# Side-chain swaps at a minibinder–phosphoesterase interface

The starting design is a 79-residue helical minibinder that rests its second and third helices against a phosphoesterase from Chloroflexota, possibly one domain of the full protein.

Target sequence: MKLAILSDTHDHIWRVDSILPQLAEVDAILHCGDLCSPFLLRKLAAGVQGKPIHVVWGNNDGDRQLLTVAAAEAGNVYLHGDFADLTLGGVRIALTHYPQVARAVAQSGAYDLVCYGHDHRLHQETLGRTLLLNPGELFGGLTGRSTYALYHTESRKAVILDVP

Starting design: RLRPEEVIERLEYLRERVRRNPDHPGLNRILDNYEADGGSDSDQDILLETLEEYRDFYRRHGKYRLVEIIEEVIEVLRQ

This is the structural model for those sequences.
């Protein structure tokens, strides 16, 4: 499977819009939190041709009642609360927004991939069997660099892509 | 159609007019991002399309004060 991994979009609808064609070609989309509003979620969900989107909450996802309604209306959005435990393409995946939680979970050895966000910093680190991955911020406004990751479950490798 | 700099200027005026209304973090982030990125013609089209679809969503869910603010922003963009 080919997975797109995003984080920290912060309602930057144009950065999301620019990559919708690429996102529509993957098998699933993982969002590590800080969407932050129904504006962003609805645009993402509508633009990916029904591809499943797995979301965990970030610290700035404040309108969770309406985010839940928006996810239900879209039909392809799966809200996991603060932590997601997934198996996709034979890869066991954890999603969490928070770096300290992500590191502890990655150190447990229970997962093949742990994805996180929050600090907006790109990070890849191998911890035993586990890849610990921060895809950076799609927002781009905090670091000056807008990024997301593509992950291939067959190779268990991630590639970072810049958004212009 | 307004030039991007004209849109940004009109949005600044709009924020002054609607300051007494409750701020909505999502709409504020969208407008901040639009201003920060320079607001090209295609960015303006995407903003307008997004606001029109989202106004209908918020109306269906009883967020009428936010709908009023969104409609004012749409009016600026359509000038």
């Amino acid at each position: 499977m080919k997975l797109a991994i995003l984080s920290d979009t912060h309602d930057h609808i144009w950065r999301v819009d620019s990559i919708l064609p690429q996102l529509a070609e993957v098998d699933a989309i993982l969002h590590c939190g800080d969407l932050c509003s129904p504006f962003l979620l609805r645009k993402l969900a509508a633009g990916v041709q029904g591809k499943p989107i797995h979301v965990v909450w970030g610290n700035n996802d404040g309108d969770r009642q309406l985010l839940t309604v928006a996810a239900a209306e879209a039909g392809n959005v799966y809200l996991h609360g603060d932590f997601a435990d997934l198996t996709l393409g034979g890869v066991r995946i954890a999603l969490t927004h928070y770096p300290q939680v992500a590191r502890a979970v990655a150190q447990s050895g229970a997962y093949d991939l742990v994805c996180y966000g929050h600090d907006h910093r790109l990070h890849q680190e191998t911890l035993g069997r586990t890849l610990l991955l921060n895809p950076g911020e799609l927002f781009g406004g905090l670091t000056g660099r807008s990024t997301y990751a593509l992950y291939h479950t067959e190779s268990r490798k991630a590639v970072i892509l810049d958004v212009p | 159609r307004l030039r991007p700099e004209e849109v940004i200027e009109r949005l600044e005026y709009l924020r002054e007019r609607v300051r007494r209304n409750p701020d909505h973090p999502g709409l504020n982030r969208i407008l901040d991002n639009y201003e920060a990125d320079g607001g090209s013609d295609s960015d303006q089209d995407i903003l307008l399309e997004t606001l029109e679809e989202y106004r209908d969503f918020y109306r269906r869910h009883g967020k009428y004060r936010l709908v009023e603010i969104i409609e004012e922003v749409i009016e600026v963009l359509r000038q």

Binder Ile30, Tyr34, Ile46 and Leu47 gather around target Trp14, while binder Leu27, Leu51, Tyr54 and Tyr58 meet target Phe39. Near the end of helix 3, binder Phe57 reaches the target helix bearing Val69, Ala70 and Glu73.

Structures and outcomes alike are computed: a prediction, not an experiment, decides how each variant ranks. All swaps are in the binder, and each variant is built from and compared with the parent, the best design so far.

## The faces of helices 2 and 3

Variant 1 combines Asn33Tyr and Phe57Arg. Asn33 hydrogen-bonds to the backbone of target His10 and touches target His12, Trp14 and Phe139, while Phe57 lies among target Pro38, Arg42, Val69, Ala70 and Glu73. Once these swaps are made, the binder is predicted to grip far more loosely than the parent. No reliable pose emerges. Tyrosine may crowd its site, and arginine may be repelled by target Arg42.

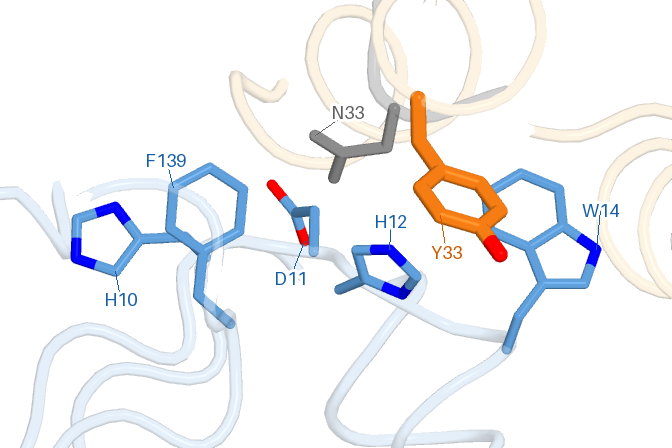
Asn33Tyr beside target His10, His12, Trp14 and Phe139, with the old side chain gray, the new one orange and target residues blue. The close-ups each come from a single predicted structure, whose polar contacts are dashed; the text goes by what most predictions agree on, which may be fewer bonds.

Variant 2 carries Arg29Lys, Asn33Ser and His61Tyr. Arg29 forms a salt bridge with target Asp11, Asn33 bonds to the target His10 backbone, and His61 hydrogen-bonds to target Glu73. Modeling suggests that the binder loses much of its affinity. Its placement is uncertain, but lysine and serine may fail to reproduce the original polar contacts despite their similar chemistry.

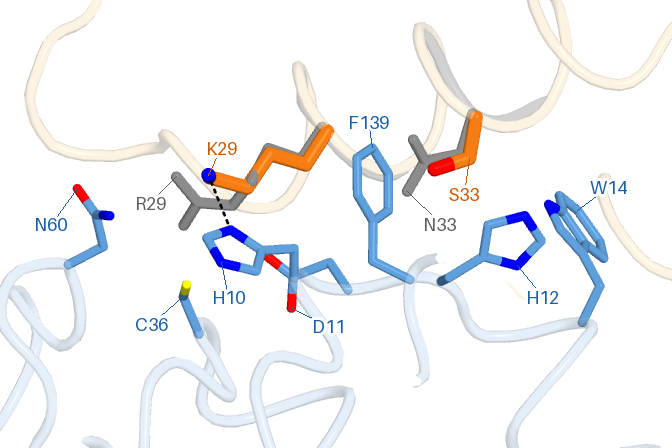
Asn33Ser and Arg29Lys with target His10, Asp11, His12, Trp14 and Cys36.

Variant 3 pairs Phe57Leu with Lys63Leu. Phe57 spans the patch between target Pro38 and Ala70, and Lys63 touches target Leu66 from a loop. The prediction flags an affinity loss. Leu63 keeps the lysine's contact, but Leu57 reaches only target Arg42, suggesting that leucine is too small to replace the ring.

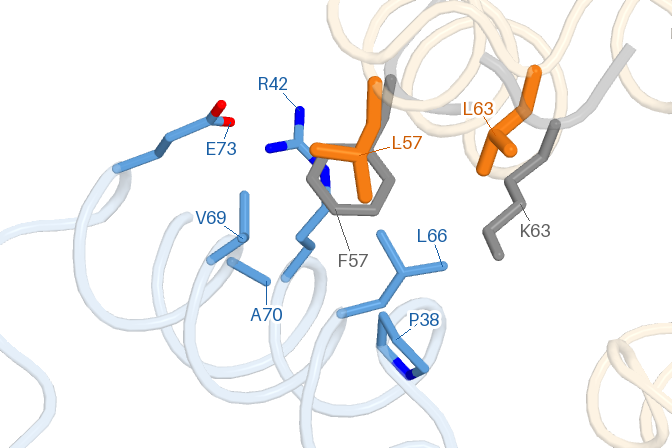
Phe57Leu and Lys63Leu with target Pro38, Arg42, Leu66, Val69 and Ala70.

Variant 4 introduces Asp37Asn, Tyr54Gln and Phe57Lys. Asp37 hydrogen-bonds to target His12, Tyr54 bonds to the target Phe39 backbone, and both aromatic rings contact target Pro38 and Arg42. The modeled grip loosens sharply. There is no dependable pose, although putting polar side chains on this largely nonpolar patch is a plausible cost.

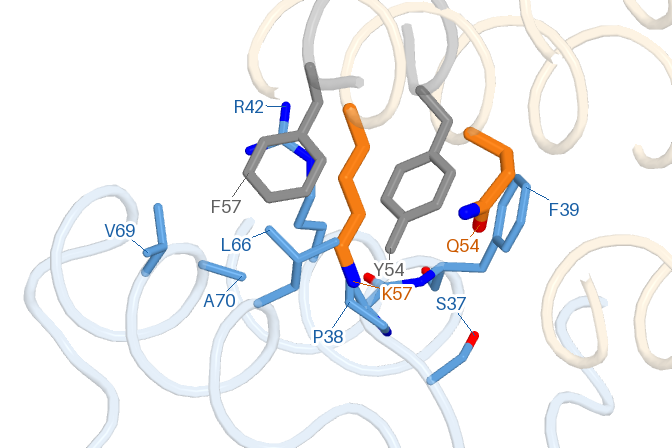
Phe57Lys and Tyr54Gln with target Pro38, Phe39 and Arg42.

Variant 5 contains Leu27Arg, Asp43Tyr and Tyr58Phe. Leu27 and Tyr58 touch target Phe39, while Asp43 lies against target Trp14 and makes a backbone hydrogen bond to it. Predicted binding is severely impaired. The arrangement is unresolved, so added charge near target Phe39 and added bulk near target Trp14 are only candidate causes.

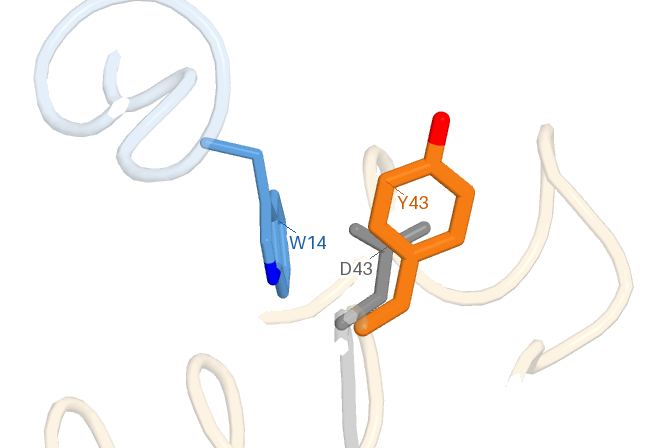
Asp43Tyr beside target Trp14.

Variant 6 joins Leu27Phe to Arg29Tyr. Leu27 rests on target Phe39, and Arg29 contacts target Asp11 and Cys36. With both swaps made, the binder is expected to hold far more loosely. It has no well-defined position, but tyrosine cannot form the arginine's salt bridge, which may contribute. The starting design remains the parent.

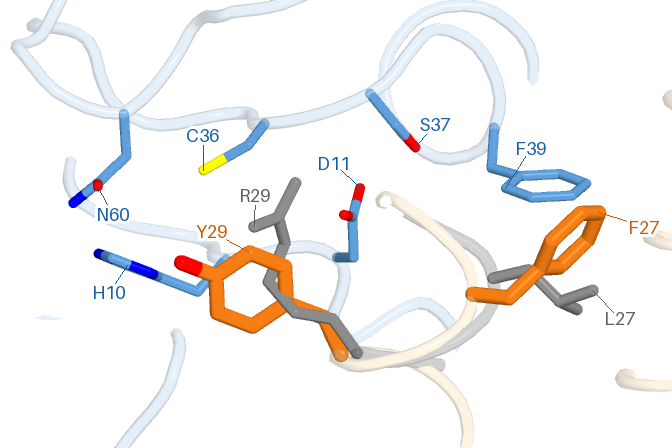
Arg29Tyr and Leu27Phe with target Asp11, Cys36 and Phe39.

## Around target Arg42 and Phe39

Variant 7 combines Glu53Asp and Leu66Ala. Glu53 only grazes target Arg42, and the binder's own Leu66, in helix 4, has no lasting target contact. Modeling suggests that the binder gains affinity, and this variant becomes the parent. Asp53 forms a salt bridge with target Arg42, while Ala66 stays out of contact. Binder Phe57 also trades target Pro38 for target Leu66. The shorter acid may position its charge better, though neither swap is tested alone.

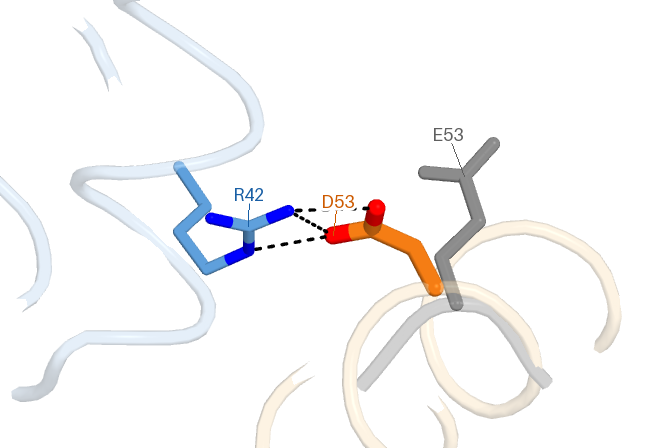
Glu53Asp beside target Arg42.

Variant 8 carries Leu27Trp, Thr50Phe and Phe57Gln. Leu27 touches target Phe39, Thr50 touches target Ile13, and Phe57 covers the patch beside target Arg42. The prediction flags a large affinity loss. Phe50 adds contact with target Phe39, but binder positions 27, 30 and 51 lose theirs, and Gln57 retains only target Arg42. Disrupted nonpolar packing probably outweighs the addition.

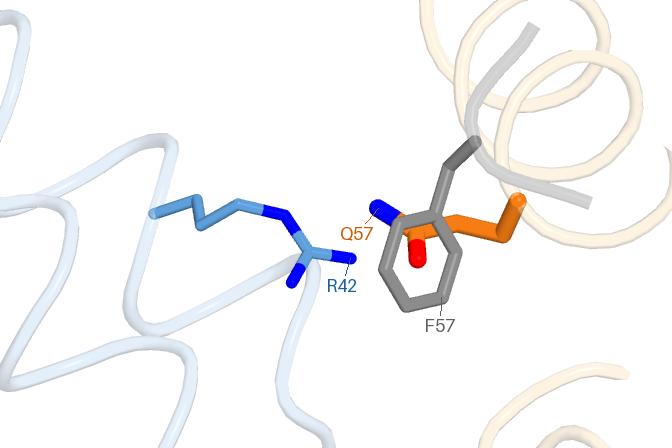
Phe57Gln beside target Arg42.

Variant 9 pairs Leu51Lys with Arg60His. Leu51 lies against target Phe39, and Arg60 forms a salt bridge with target Glu73 near the positive target Arg42. The computed grip loosens greatly, leaving no trustworthy pose. Placing a charge in the nonpolar cluster and losing the bridge could each be costly.

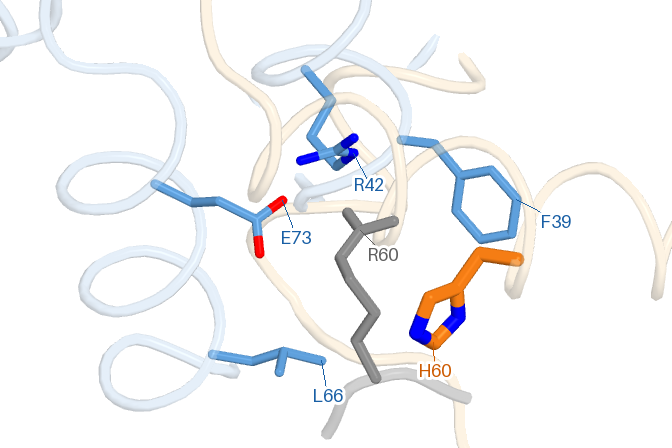
Arg60His with target Phe39, Arg42, Leu66 and Glu73.

Variant 10 introduces Arg29Asn and Phe57Met. Arg29 pairs with target Asp11, while Phe57 touches target Arg42, Leu66, Val69, Ala70 and Glu73. Predicted binding is impaired. Asn29 makes a hydrogen bond in place of the salt bridge, and Met57 keeps only target Arg42 and Ala70. Both appear to be partial substitutes, for which new salt bridges elsewhere do not compensate.

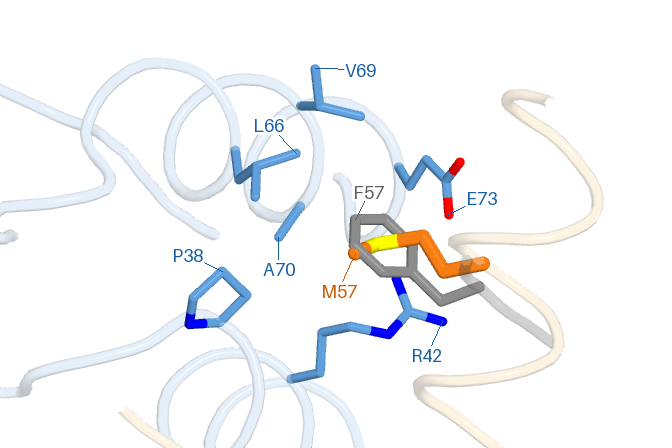
Phe57Met with target Arg42, Leu66, Val69, Ala70 and Glu73.

## The target Trp14 patch and the polar rim

Variant 11 contains Gly26Arg, Asp37Thr and Arg60Leu. Gly26 skims target Asp11, Ser37 and Phe39, Asp37 bonds to target His12, and Arg60 pairs with target Glu73. Once the swaps are made, the binder is predicted to grip much more loosely. Arg26 gains a salt bridge with target Asp63, but Thr37 and Leu60 make no stable contacts, and binder Leu27 leaves target Phe39. The new bridge seems insufficient to offset these losses.

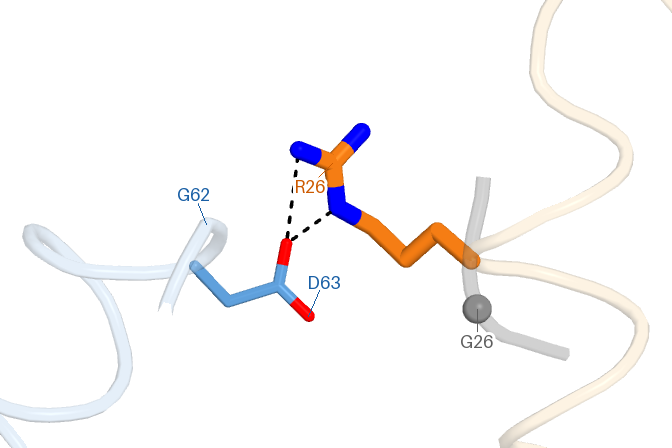
Gly26Arg with target Gly62 and Asp63.

Variant 12 combines Gly26Asn and Ile46Lys. Gly26 makes only glancing contact, whereas Ile46 sits against target Ile13, Trp14 and Asp17. Modeling suggests a steep loss of affinity. Asn26 touches target Ser37, and Lys46 forms a salt bridge with target Asp17. However, binder positions 30 and 46 lose target Ile13, and binder Leu27 again leaves target Phe39. Nonpolar packing may matter more here than an extra charge pair.

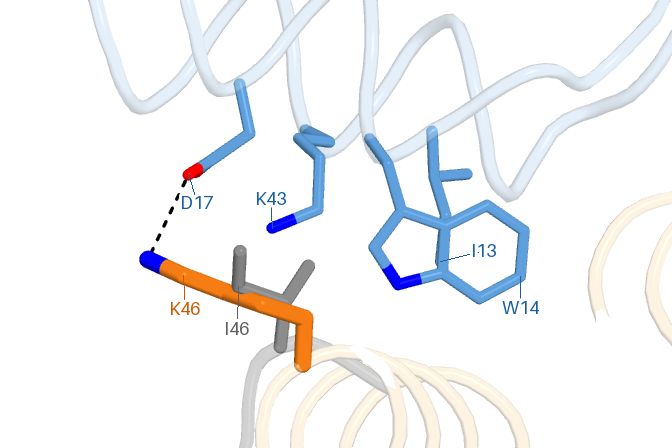
Ile46Lys with target Ile13, Trp14, Asp17 and Lys43.

Variant 13 carries Asp37Arg, Leu51Val and His61Gln. Asp37 bonds to target His12, Leu51 touches target Phe39, and His61 contacts target Val69 and Glu73. The prediction flags an affinity gain, and all three swaps pass into the parent. Arg37 lies along target His12 and Trp14, Val51 only brushes target Phe39, and Gln61 meets target Leu66. Binder Thr50 gains target Phe39, while binder Asn33 loses its hydrogen bonds to the target backbone. Arginine's packing may outweigh repulsion from nearby target Arg15, but its contribution is not isolated.

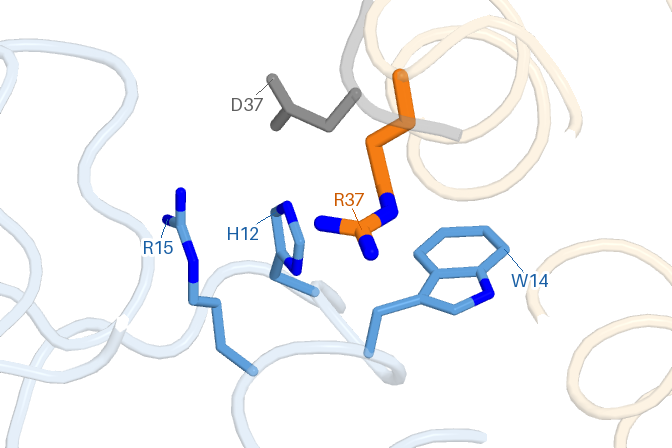
Asp37Arg with target His12, Trp14 and Arg15.

Variant 14 pairs Arg37Phe with Asp43Trp. Both outgoing residues rest against target Trp14, and Arg37 also touches target His12. The modeled grip loosens drastically, and the binder cannot be placed reliably. Two added aromatic groups may overcrowd an already surrounded tryptophan.

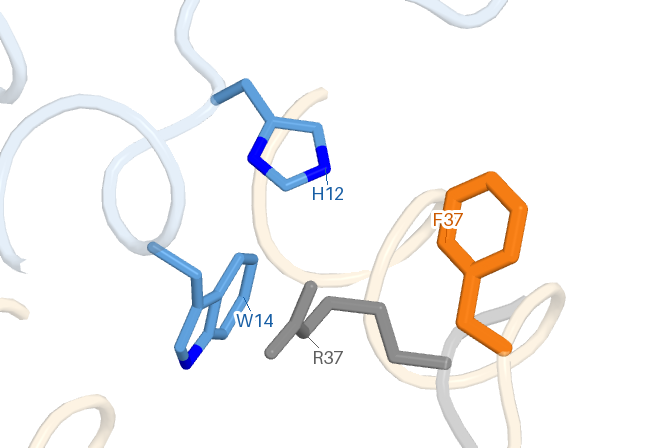
Arg37Phe with target His12 and Trp14.

Variant 15 introduces Arg29Gly and Arg60Ala. These arginines form salt bridges with target Asp11 and Glu73, respectively. Predicted binding is impaired, so variant 13 remains the parent. Neither replacement maintains a target contact, making the missing bridges a likely cause.

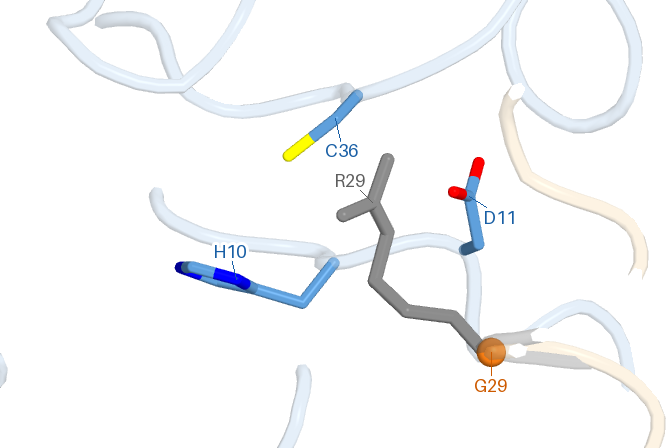
Arg29Gly with target His10, Asp11 and Cys36.

## The surface at target Pro38 and Phe39

Variant 16 combines His24Leu and Tyr54Gly. His24 occupies a loop with no persistent target contact, while Tyr54 lies against target Pro38 and Phe39. Once both swaps are made, the binder is predicted to grip far more tightly, and it becomes the parent. Gly54 scarcely reaches target Phe39, but binder Leu24 and Tyr58 now pack against that ring, and binder Gln61 gains target Val69. Removing the tyrosine may let its neighbors settle closer as leucine adds nonpolar cover, although the two effects cannot be separated.

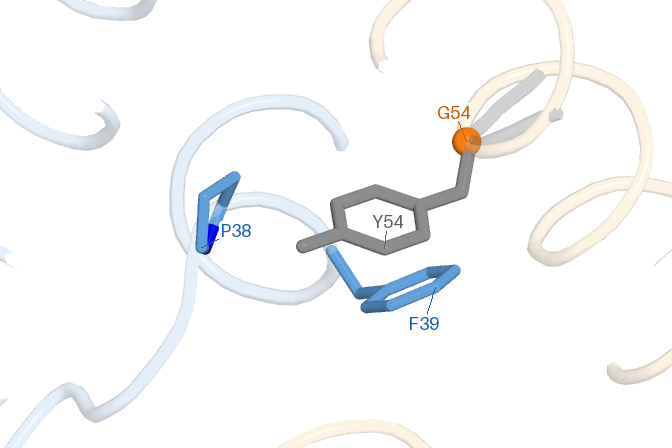
Tyr54Gly with target Pro38 and Phe39.

Variant 17 pairs Leu27Phe with Gly54Leu. Leu27 presses against target Phe39, which Gly54 only grazes. Modeling suggests that the binder loses much of its affinity, and neither swap is kept. Both new side chains touch target Phe39, and Leu54 also meets target Pro38. However, binder Phe57 loses target Pro38 and Leu66, and binder Tyr58 loses target Phe39. The added bulk probably props the end of helix 3 away.

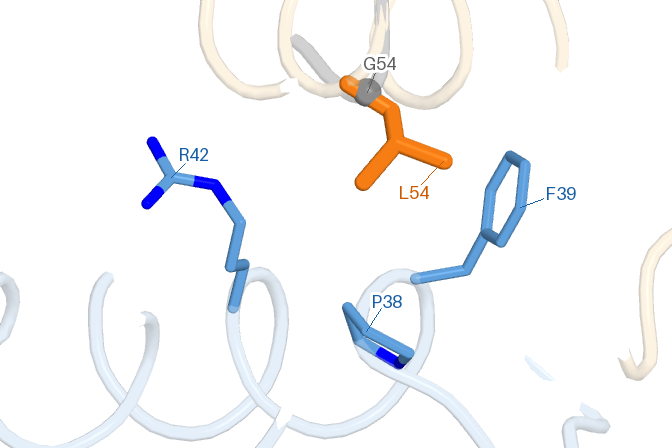
Gly54Leu with target Pro38, Phe39 and Arg42.

## The interface as a whole

Variant 16 is the best design overall, with far stronger predicted binding than the start. It carries His24Leu, Asp37Arg, Leu51Val, Glu53Asp, Tyr54Gly, His61Gln and Leu66Ala.

Final design: RLRPEEVIERLEYLRERVRRNPDLPGLNRILDNYEARGGSDSDQDILLETVEDGRDFYRRQGKYRAVEIIEEVIEVLRQ

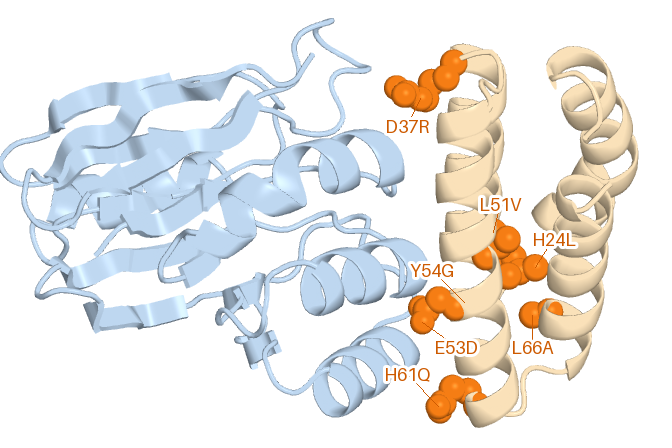
The final complex, with the target pale blue, the binder pale orange and side chains that differ from the start as orange spheres.

The predictions favor closely fitted, largely nonpolar packing. Binder Ile30, Tyr34, Ile46 and Leu47 surround target Trp14, joined by Asn33, Arg37 and Asp43. Binder Leu24, Leu27, Ile30, Thr50 and Tyr58 enclose target Phe39, with glycine at position 54 apparently leaving them room. Phenylalanine at binder position 57 spans target Pro38, Arg42 and the neighboring helix, and every variant that replaces it ranks lower. At the rim, the favored salt bridges join binder Arg29, Asp53 and Arg60 to target Asp11, Arg42 and Glu73, respectively.

Because every variant combines swaps, preferences at single positions remain inferences. The predictions favor keeping those rim charges and avoiding aromatic bulk at binder positions 27 and 43, charges at 27, 46 and 51, and anything larger than glycine at 26 and 54. They disfavor new contacts, even salt bridges, that come at the expense of packing on target Ile13 or Phe39.